Q: What chemical problem does this site pose? The target is a putative restriction endonuclease domain-containing protein from Nocardioides, possibly a single domain of it, and the binder is a 68-residue minibinder.

Target: MVELEVPPIERRRMSYAEWWALPEKPKSEWVDGEVVIVNVPPSLDHSDSGNGLRDALKSSLPGIKVYTDVPLRLPRNRVRRPDLMAFDHRPAGEPVEETPILVVEVLSRGTHTVDVLEKAPEYAEAGIGQFWIIDPEARTLDVYCLTDSRWEPLLRLDDFARSGEVVVADHGTVRLELGQVLGG

Starting binder: MKLKEIVKEIKKYFPDEKVLDAKAKGNIVYIQFDDLELMYNPENGEGVTKSDDGVEILNLPKFELEKE

A model of the two together, with the target as the first chain:
């Protein structure tokens, strides 16, 4: 019996088939034979930021499809569940196997720099064009563009630079205001 | 390379910072600067900083970290 304390992030060996059969909650991802379980529920700030950014994307890019926490198949036996991912159509696959236009990670109490350190190269290897990071605690949005297999900064919003625009490849320009992104 | 040598090379990318502490855990090098913390994977050169200004991704050189 091992039950007493549930750490914010758990890692265990588990086959893909076993992982796929798990309940939807708590949120988990599968990394080359290891399940990564997120035991910390999302905060209000996390939810507000996710919703705020979803609204900004949909208002700026008519027809864009934005999906929340949907499993995404990545190279080298990985399935992640980005907080948001965007397509110009409804993708096929379960998990999704098509490359999204962009992915978004919203940092939370249970999320820290180790998650970003692991996921950034995975998203780059998948060829995802942009990687957006929202830190509700620091009140920042950082947008990175994939260039030569590396993430290059494209836009940063914070309390000193509260608005900006991002060109999303062939899909248009997203107008961003920090208050909207953070849900305020 | 030994941890100290790697830290010396990485410090060059943070010229205005002072190294307060450094350690390695597995393949990850952790460097505490006076204004930020860096988590760095020498195998792929990926670095991530955390400060009051949030989290930032940066590209750093690759090195082979020697086990003690």
């Amino acid at each position: 019996m091992v039950e007493l304390e549930v750490p914010p992030i758990e890692r265990r060996r588990m086959s893909y088939a076993e992982w796929w059969a798990l309940p939807e909650k708590p949120k988990s991802e599968w990394v080359d034979g290891e399940v990564v379980i997120v035991n910390v529920p999302p905060s209000l700030d996390h939810s507000d930021s996710g919703n705020g950014l979803r609204d900004a994307l949909k208002s700026s890019l008519p027809g864009i499809k934005v999906y929340t926490d949907v499993p995404l198949r990545l190279p080298r036996n990985r399935v992640r569940r980005p907080d948001l991912m965007a397509f110009d159509h409804r993708p096929a696959g379960e998990p999704v196997e098509e490359t999204p236009i962009l992915v978004v990670e919203v940092l939370s109490r249970g999320t820290h720099t180790v998650d970003v350190l692991e996921k950034a190269p995975e998203y780059a290897e998948a060829g995802i064009g942009q990687f957006w990071i929202i830190d509700p605690e620091a009140r920042t949005l950082d947008v990175y563009c994939l260039t030569d297999s590396r993430w290059e900064p494209l836009l940063r919003l914070d309390d000193f630079a509260r608005s900006g625009e991002v060109v999303v490849a062939d899909h248009g320009t997203v107008r961003l205001e920090l208050g909207q992104v953070l849900g305020g | 390379m030994k941890l100290k040598e790697i830290v010396k090379e990485i410090k060059k990318y943070f010229p205005d910072e002072k190294v307060l502490d450094a350690k390695a855990k597995g393949n990850i090098v952790y460097i505490q600067f006076d204004d930020l913390e860096l988590m760095y994977n020498p195998e792929n050169g990926e670095g991530v900083t955390k400060s009051d200004d949030g989290v930032e991704i940066l590209n750093l050189p690759k090195f082979e970290l020697e086990k003690e």

A: The site spans helices and strands, mixing hydrophobic side chains with acidic and basic ones. A binder has to cover nonpolar surface while accommodating the charges beside it. All structures and outcomes here are model predictions, with no assay behind them. Mutations are always in the binder, and residues numbered above 100 are the target's.

Q: What does E56R do?

A: Predicted affinity rises. Glu56, on the binder's fifth strand, forms a salt bridge with Arg156 but sits near the like-charged Asp142. Arg56 lies against Arg156 despite their shared charge, and the binder's Asn59 gains a hydrogen bond to the Trp151 backbone. Relieving repulsion from Asp142 may outweigh the lost bridge. This mutant becomes the reference.

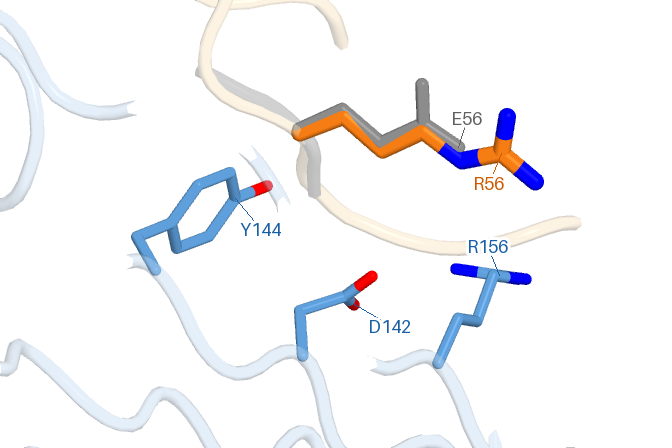
E56R near Asp142, Tyr144 and Arg156, with the old side chain gray, the new one orange and target residues blue. These views use one predicted model apiece and draw its polar contacts as dashes; the description keeps to bonds found in a majority of the models.

Q: And M39R with R56L?

A: The mutant comes out far behind in the prediction. Met39, on the third strand, covers Thr113, Val114 and Leu117 of a target helix, whereas arginine keeps only Thr113, adding a hydrogen bond. Leu56 merely grazes Arg156 and its neighbors. Either mutation could be responsible.

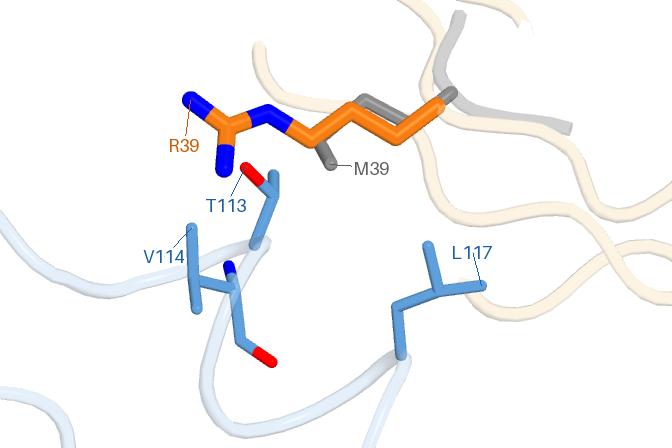
M39R beside Thr113, Val114 and Leu117.

Q: How do M39K and L60N fare?

A: Predicted affinity falls sharply. Lys39 hydrogen-bonds to Thr113 and retains Val114, but loses Leu117. Loop residue Leu60 only brushes Arg150, and asparagine finds no lasting partner. A charge at 39 plausibly suits this nonpolar patch poorly, though neither substitution there appears alone.

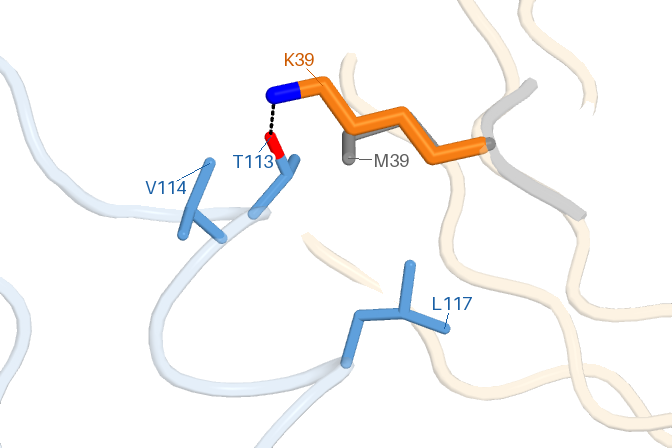
M39K beside Thr113, Val114 and Leu117.

Q: What about V48S?

A: It comes out behind in the prediction. Val48, on the fourth strand, rests against Thr113, Val116 and Leu117. Small, polar serine hardly reaches them, and the binder's Ile57 loses contact with Trp151. The helix seems to need nonpolar bulk here.

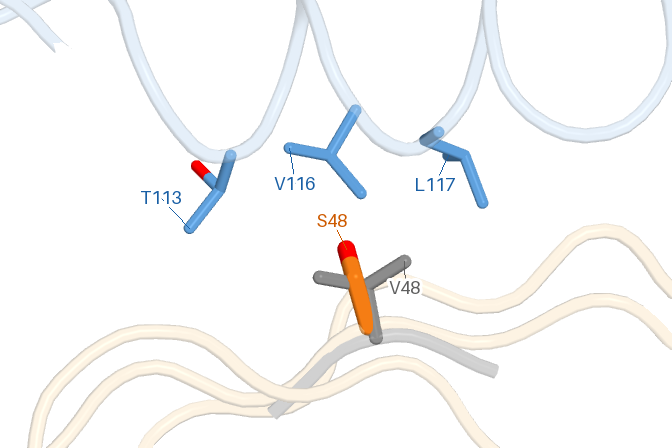
V48S with Thr113, Val116 and Leu117.

Q: What follows from V48R and K50I?

A: Predicted affinity falls steeply, and the binder has no reliable placement. In the reference, Val48 and Lys50 share a strand and both touch Thr113. A long, charged arginine may not fit valine's hydrophobic spot, but the effect of Ile50 cannot be separated out.

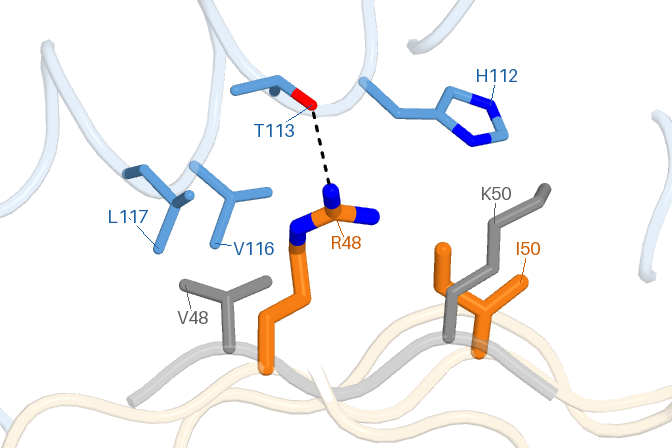
V48R and K50I near His112, Thr113, Val116 and Leu117.

Q: Does D53S change anything?

A: Predicted affinity stays about level. This loop residue hydrogen-bonds to Arg156 through its backbone, which serine can do equally well. The binder's Val55 gains contact with Thr113, but the reference stands.

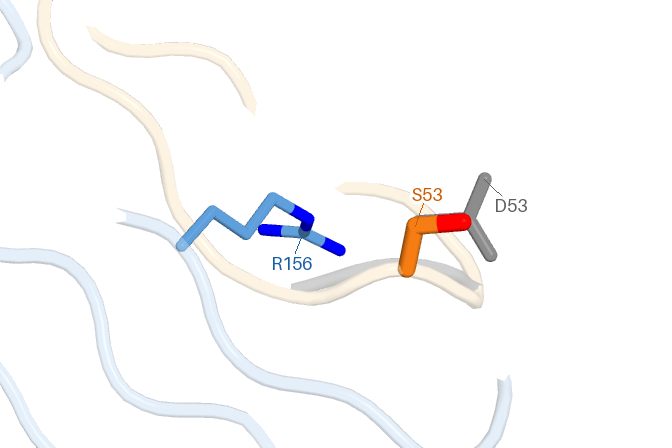
D53S beside Arg156.

Q: How about K50E with V55I?

A: The prediction is roughly a tie. Glu50 replaces lysine's packing against Thr113 with hydrogen bonds to His112 and Thr113. Ile55, on the fifth strand, keeps Leu107 and His112 while trading Val116 for Thr113. Asn59 loses its hydrogen bond to Arg150, so gains and losses may cancel. Neither mutation is kept.

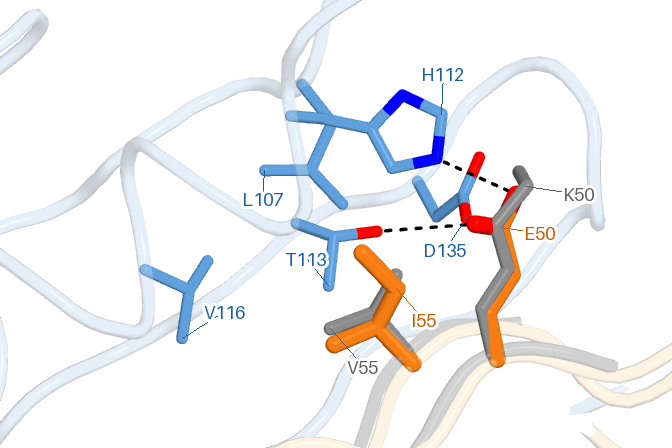
V55I and K50E among Leu107, His112, Thr113, Val116 and Asp135.

Q: What happens with E46K?

A: Predicted affinity falls. Glu46, on the fourth strand, leans on Pro121, while lysine only skims Leu117, Ser149 and Arg150. Lys50 gains a salt bridge with Asp135, but Asn59 loses hydrogen bonds to Arg150 and Glu152. Lysine seems to cover this spot poorly, and its charge may be unwelcome near Arg150.

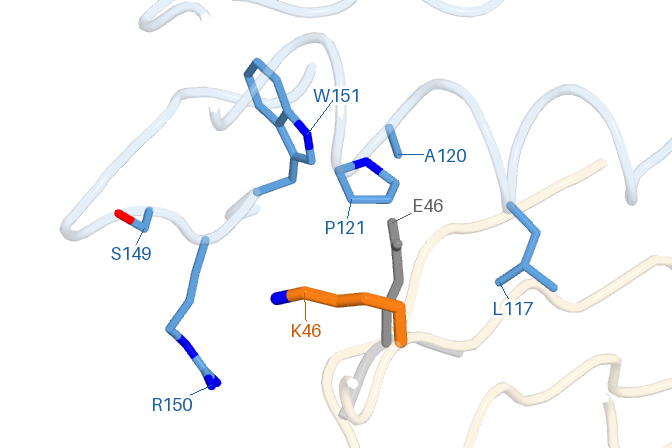
E46K near Leu117, Pro121, Ser149 and Arg150.

Q: And K50Q?

A: Predicted affinity hardly moves. Glutamine rests against Thr113 as lysine does, suggesting that the positive charge is dispensable.

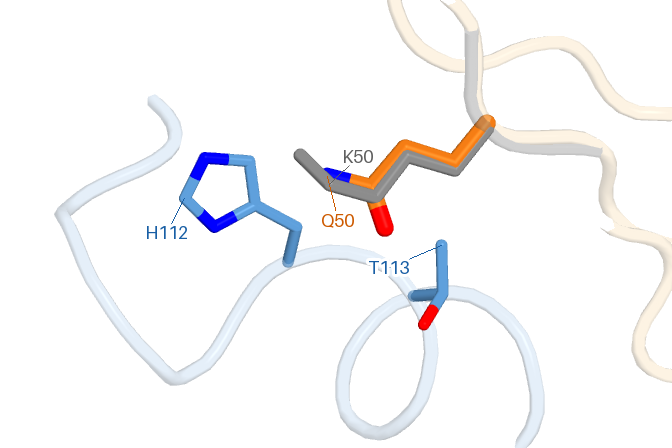
K50Q beside His112 and Thr113.

Q: Where do N44Q and R56D land?

A: Far behind in the prediction. Loop position 44 has only glancing contact with Pro121 and Arg150 either way. Asp56 restores the salt bridge with Arg156, but also the repulsion from Asp142, and Asn59 loses its bond to the Trp151 backbone. This echoes Glu56, although Gln44 may contribute.

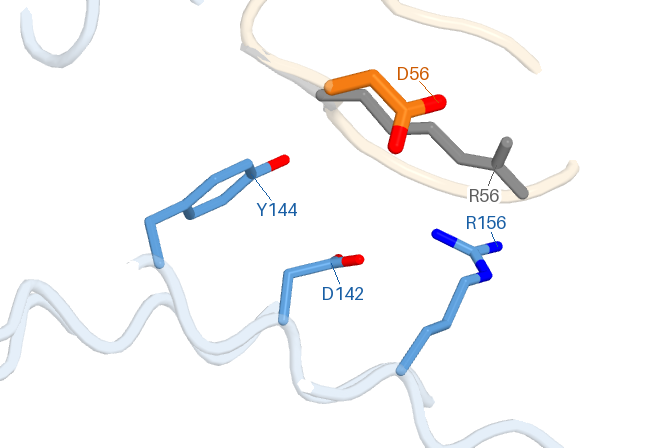
R56D with Asp142, Tyr144 and Arg156.

Q: What do K50S and N59V do?

A: Together they make predicted affinity fall. Asn59, on the fifth strand, hydrogen-bonds to Arg150, Glu152 and the Trp151 backbone. Valine still touches Arg150, but its side chain cannot form such bonds. Ser50 also draws back from Thr113, so the cost may be shared.

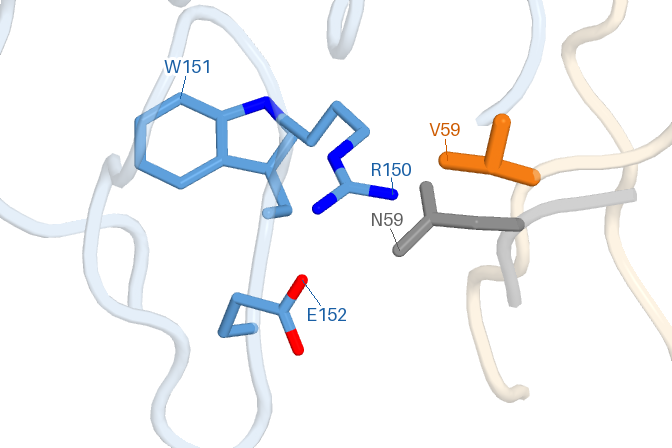
N59V beside Arg150, Trp151 and Glu152.

Q: What about I57E?

A: Predicted affinity falls a long way, with no dependable pose. In the reference, Ile57 nestles among Val116, Phe131, Ile133, Tyr144 and Trp151, while its backbone hydrogen-bonds to Tyr144. Burying a carboxylate in that hydrophobic pocket would probably be costly.

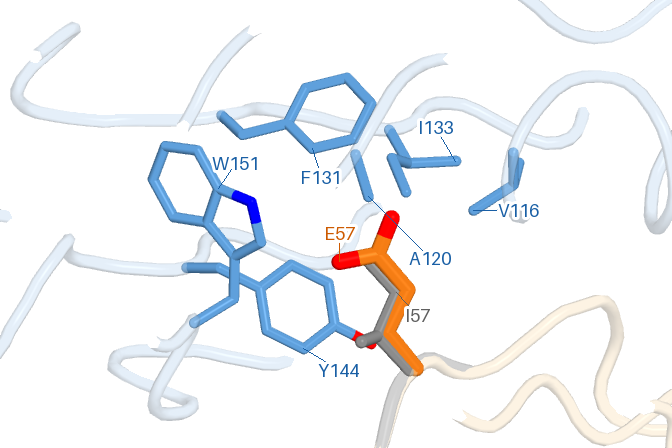
I57E laid onto the reference pose, among Val116, Phe131, Ile133, Tyr144 and Trp151.

Q: And D53T with I57S?

A: This mutant comes out far behind in the prediction, and its placement is also uncertain. Serine would leave the Ile57 pocket underfilled. That seems the likelier cause, since position 53 bonds to Arg156 through its backbone and tolerates serine, but Thr53 is not assessed alone.

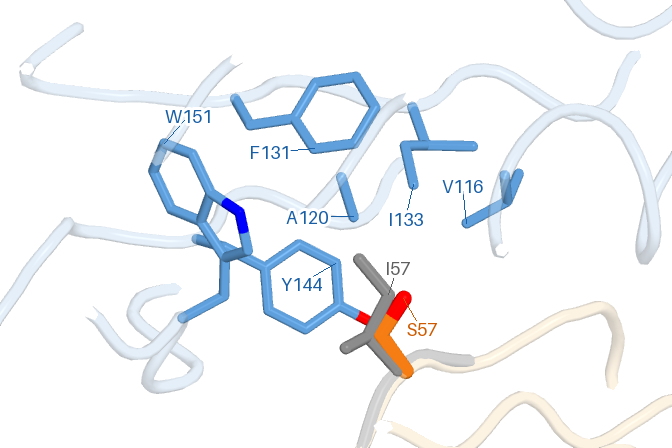
I57S laid onto the reference pose, among Val116, Phe131, Ile133, Tyr144 and Trp151.

Q: How do E46F and V55I fare?

A: Predicted affinity rises sharply. Where Glu46 meets just Pro121, phenylalanine spreads across Ala120, Pro121, Arg150 and Trp151, and the backbone of the binder's Gly45 gains a hydrogen bond to Arg150. Ile55 keeps Leu107 but gives up His112 and Val116. The ring's broad nonpolar face is a plausible explanation, though neither mutation is isolated. Both enter the new reference.

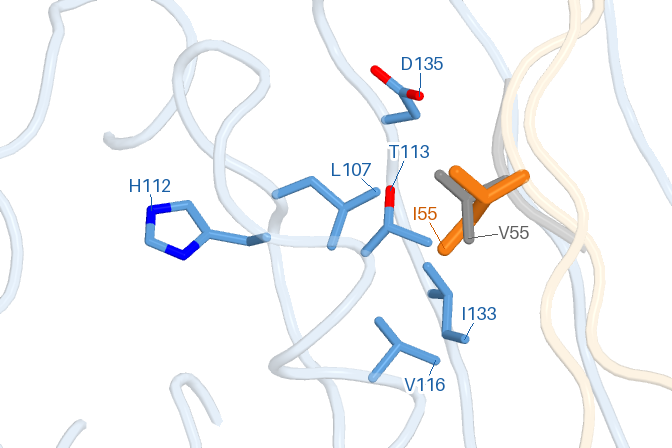
V55I near Leu107, His112, Thr113 and Val116.

Q: What does K50R do?

A: It draws about even in the prediction. Arginine sits against Thr113, which Lys50 only grazes in this reference, but the closer contact brings no clear benefit and is not kept.

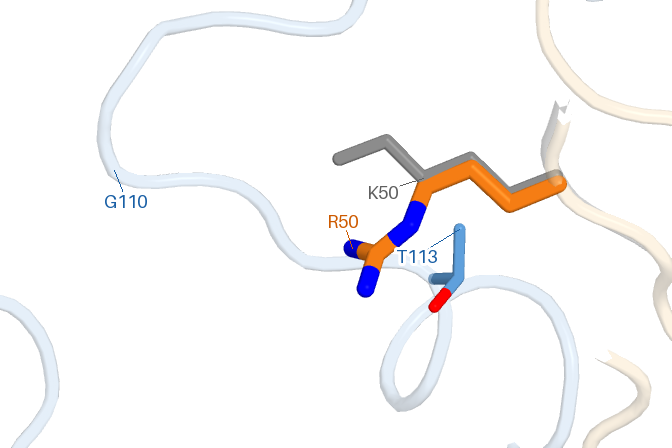
K50R beside Gly110 and Thr113.

Q: And I28L?

A: Predicted affinity is essentially unchanged. On the second strand, either isomer offers a similar hydrophobic surface to Leu117. Ile28 stays.

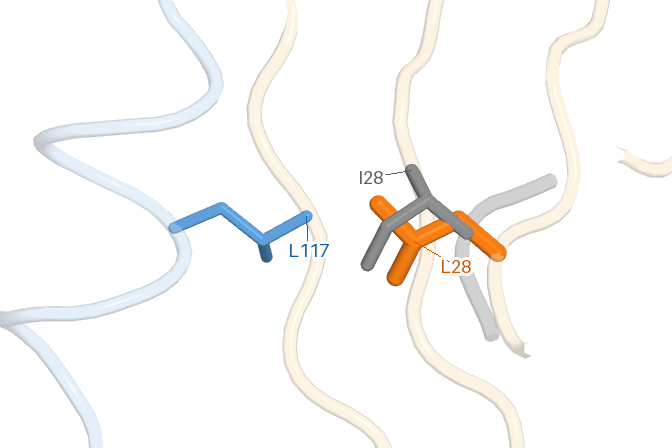
I28L beside Leu117.

Q: What comes of G54E?

A: The mutant comes out behind in the prediction. Gly54 sits in a loop, just within reach of Asp135 and Ala138. Glutamate contacts Arg156, but Ile55 loses Leu107, Arg56 loses its packing against Arg156, and Ile57 loses Ile133. Glycine's small size or flexibility may help the following strand settle.

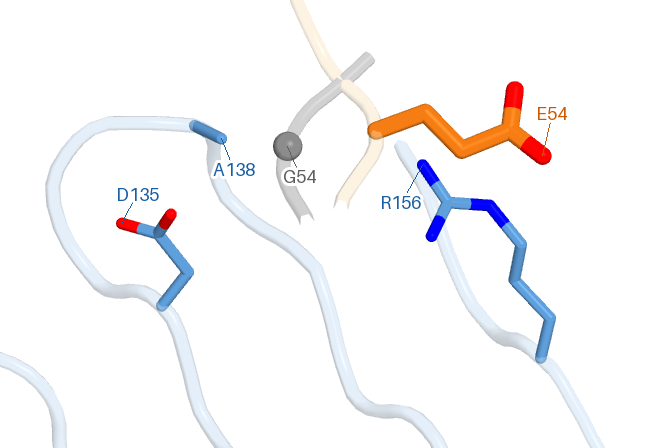
G54E near Asp135, Ala138 and Arg156.

Q: How does F46K fare?

A: Predicted affinity falls heavily. The ring's contacts with Ala120, Pro121, Arg150 and Trp151 vanish, lysine finds no stable partner, and the binder adopts a different pose. As with E46K, lysine appears ill suited here.

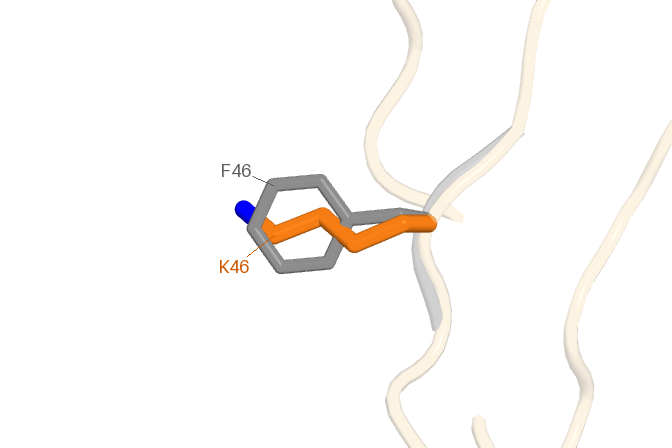
F46K, with the old binder laid onto the new pose and no target residue close enough to draw.

Q: Which design is best overall?

A: The one carrying E46F, V55I and E56R. It comes out far ahead of the start in the prediction, with a confidently modelled interface.

Final binder: MKLKEIVKEIKKYFPDEKVLDAKAKGNIVYIQFDDLELMYNPENGFGVTKSDDGIRILNLPKFELEKE

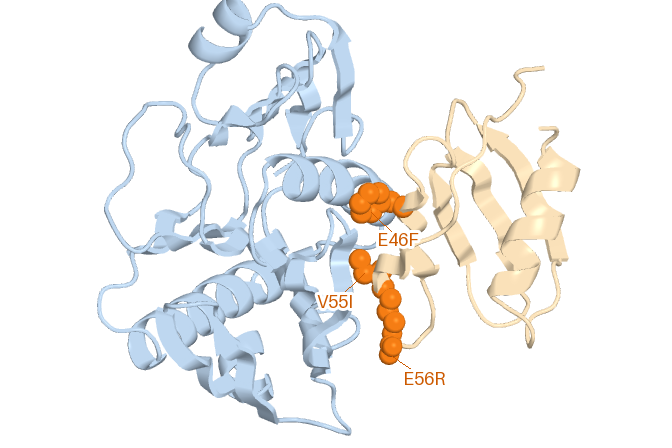
The final complex, with the target pale blue, the binder pale orange and side chains that differ from the start as orange spheres.

Q: What does this target want from a binder?

A: The predictions favor a hydrophobic strand surface: Ile57 in the pocket around Phe131 and Trp151, Val48 against the helix bearing Val116 and Leu117, and Phe46 across Ala120 and Pro121. Isoleucine or leucine serves at 28, and Ile55 meets Leu107. Met39 and the hydrogen-bonding Asn59 look worth keeping, although that evidence comes from paired mutations.

Arginine is favored over an acid at 56, even at the price of a salt bridge, and glycine over glutamate at 54. Position 50 accepts several long polar side chains, and 53 accepts serine. The predictions argue against lysine at 46, against charged or small polar residues at 48 and 57, and probably against a positive charge at 39.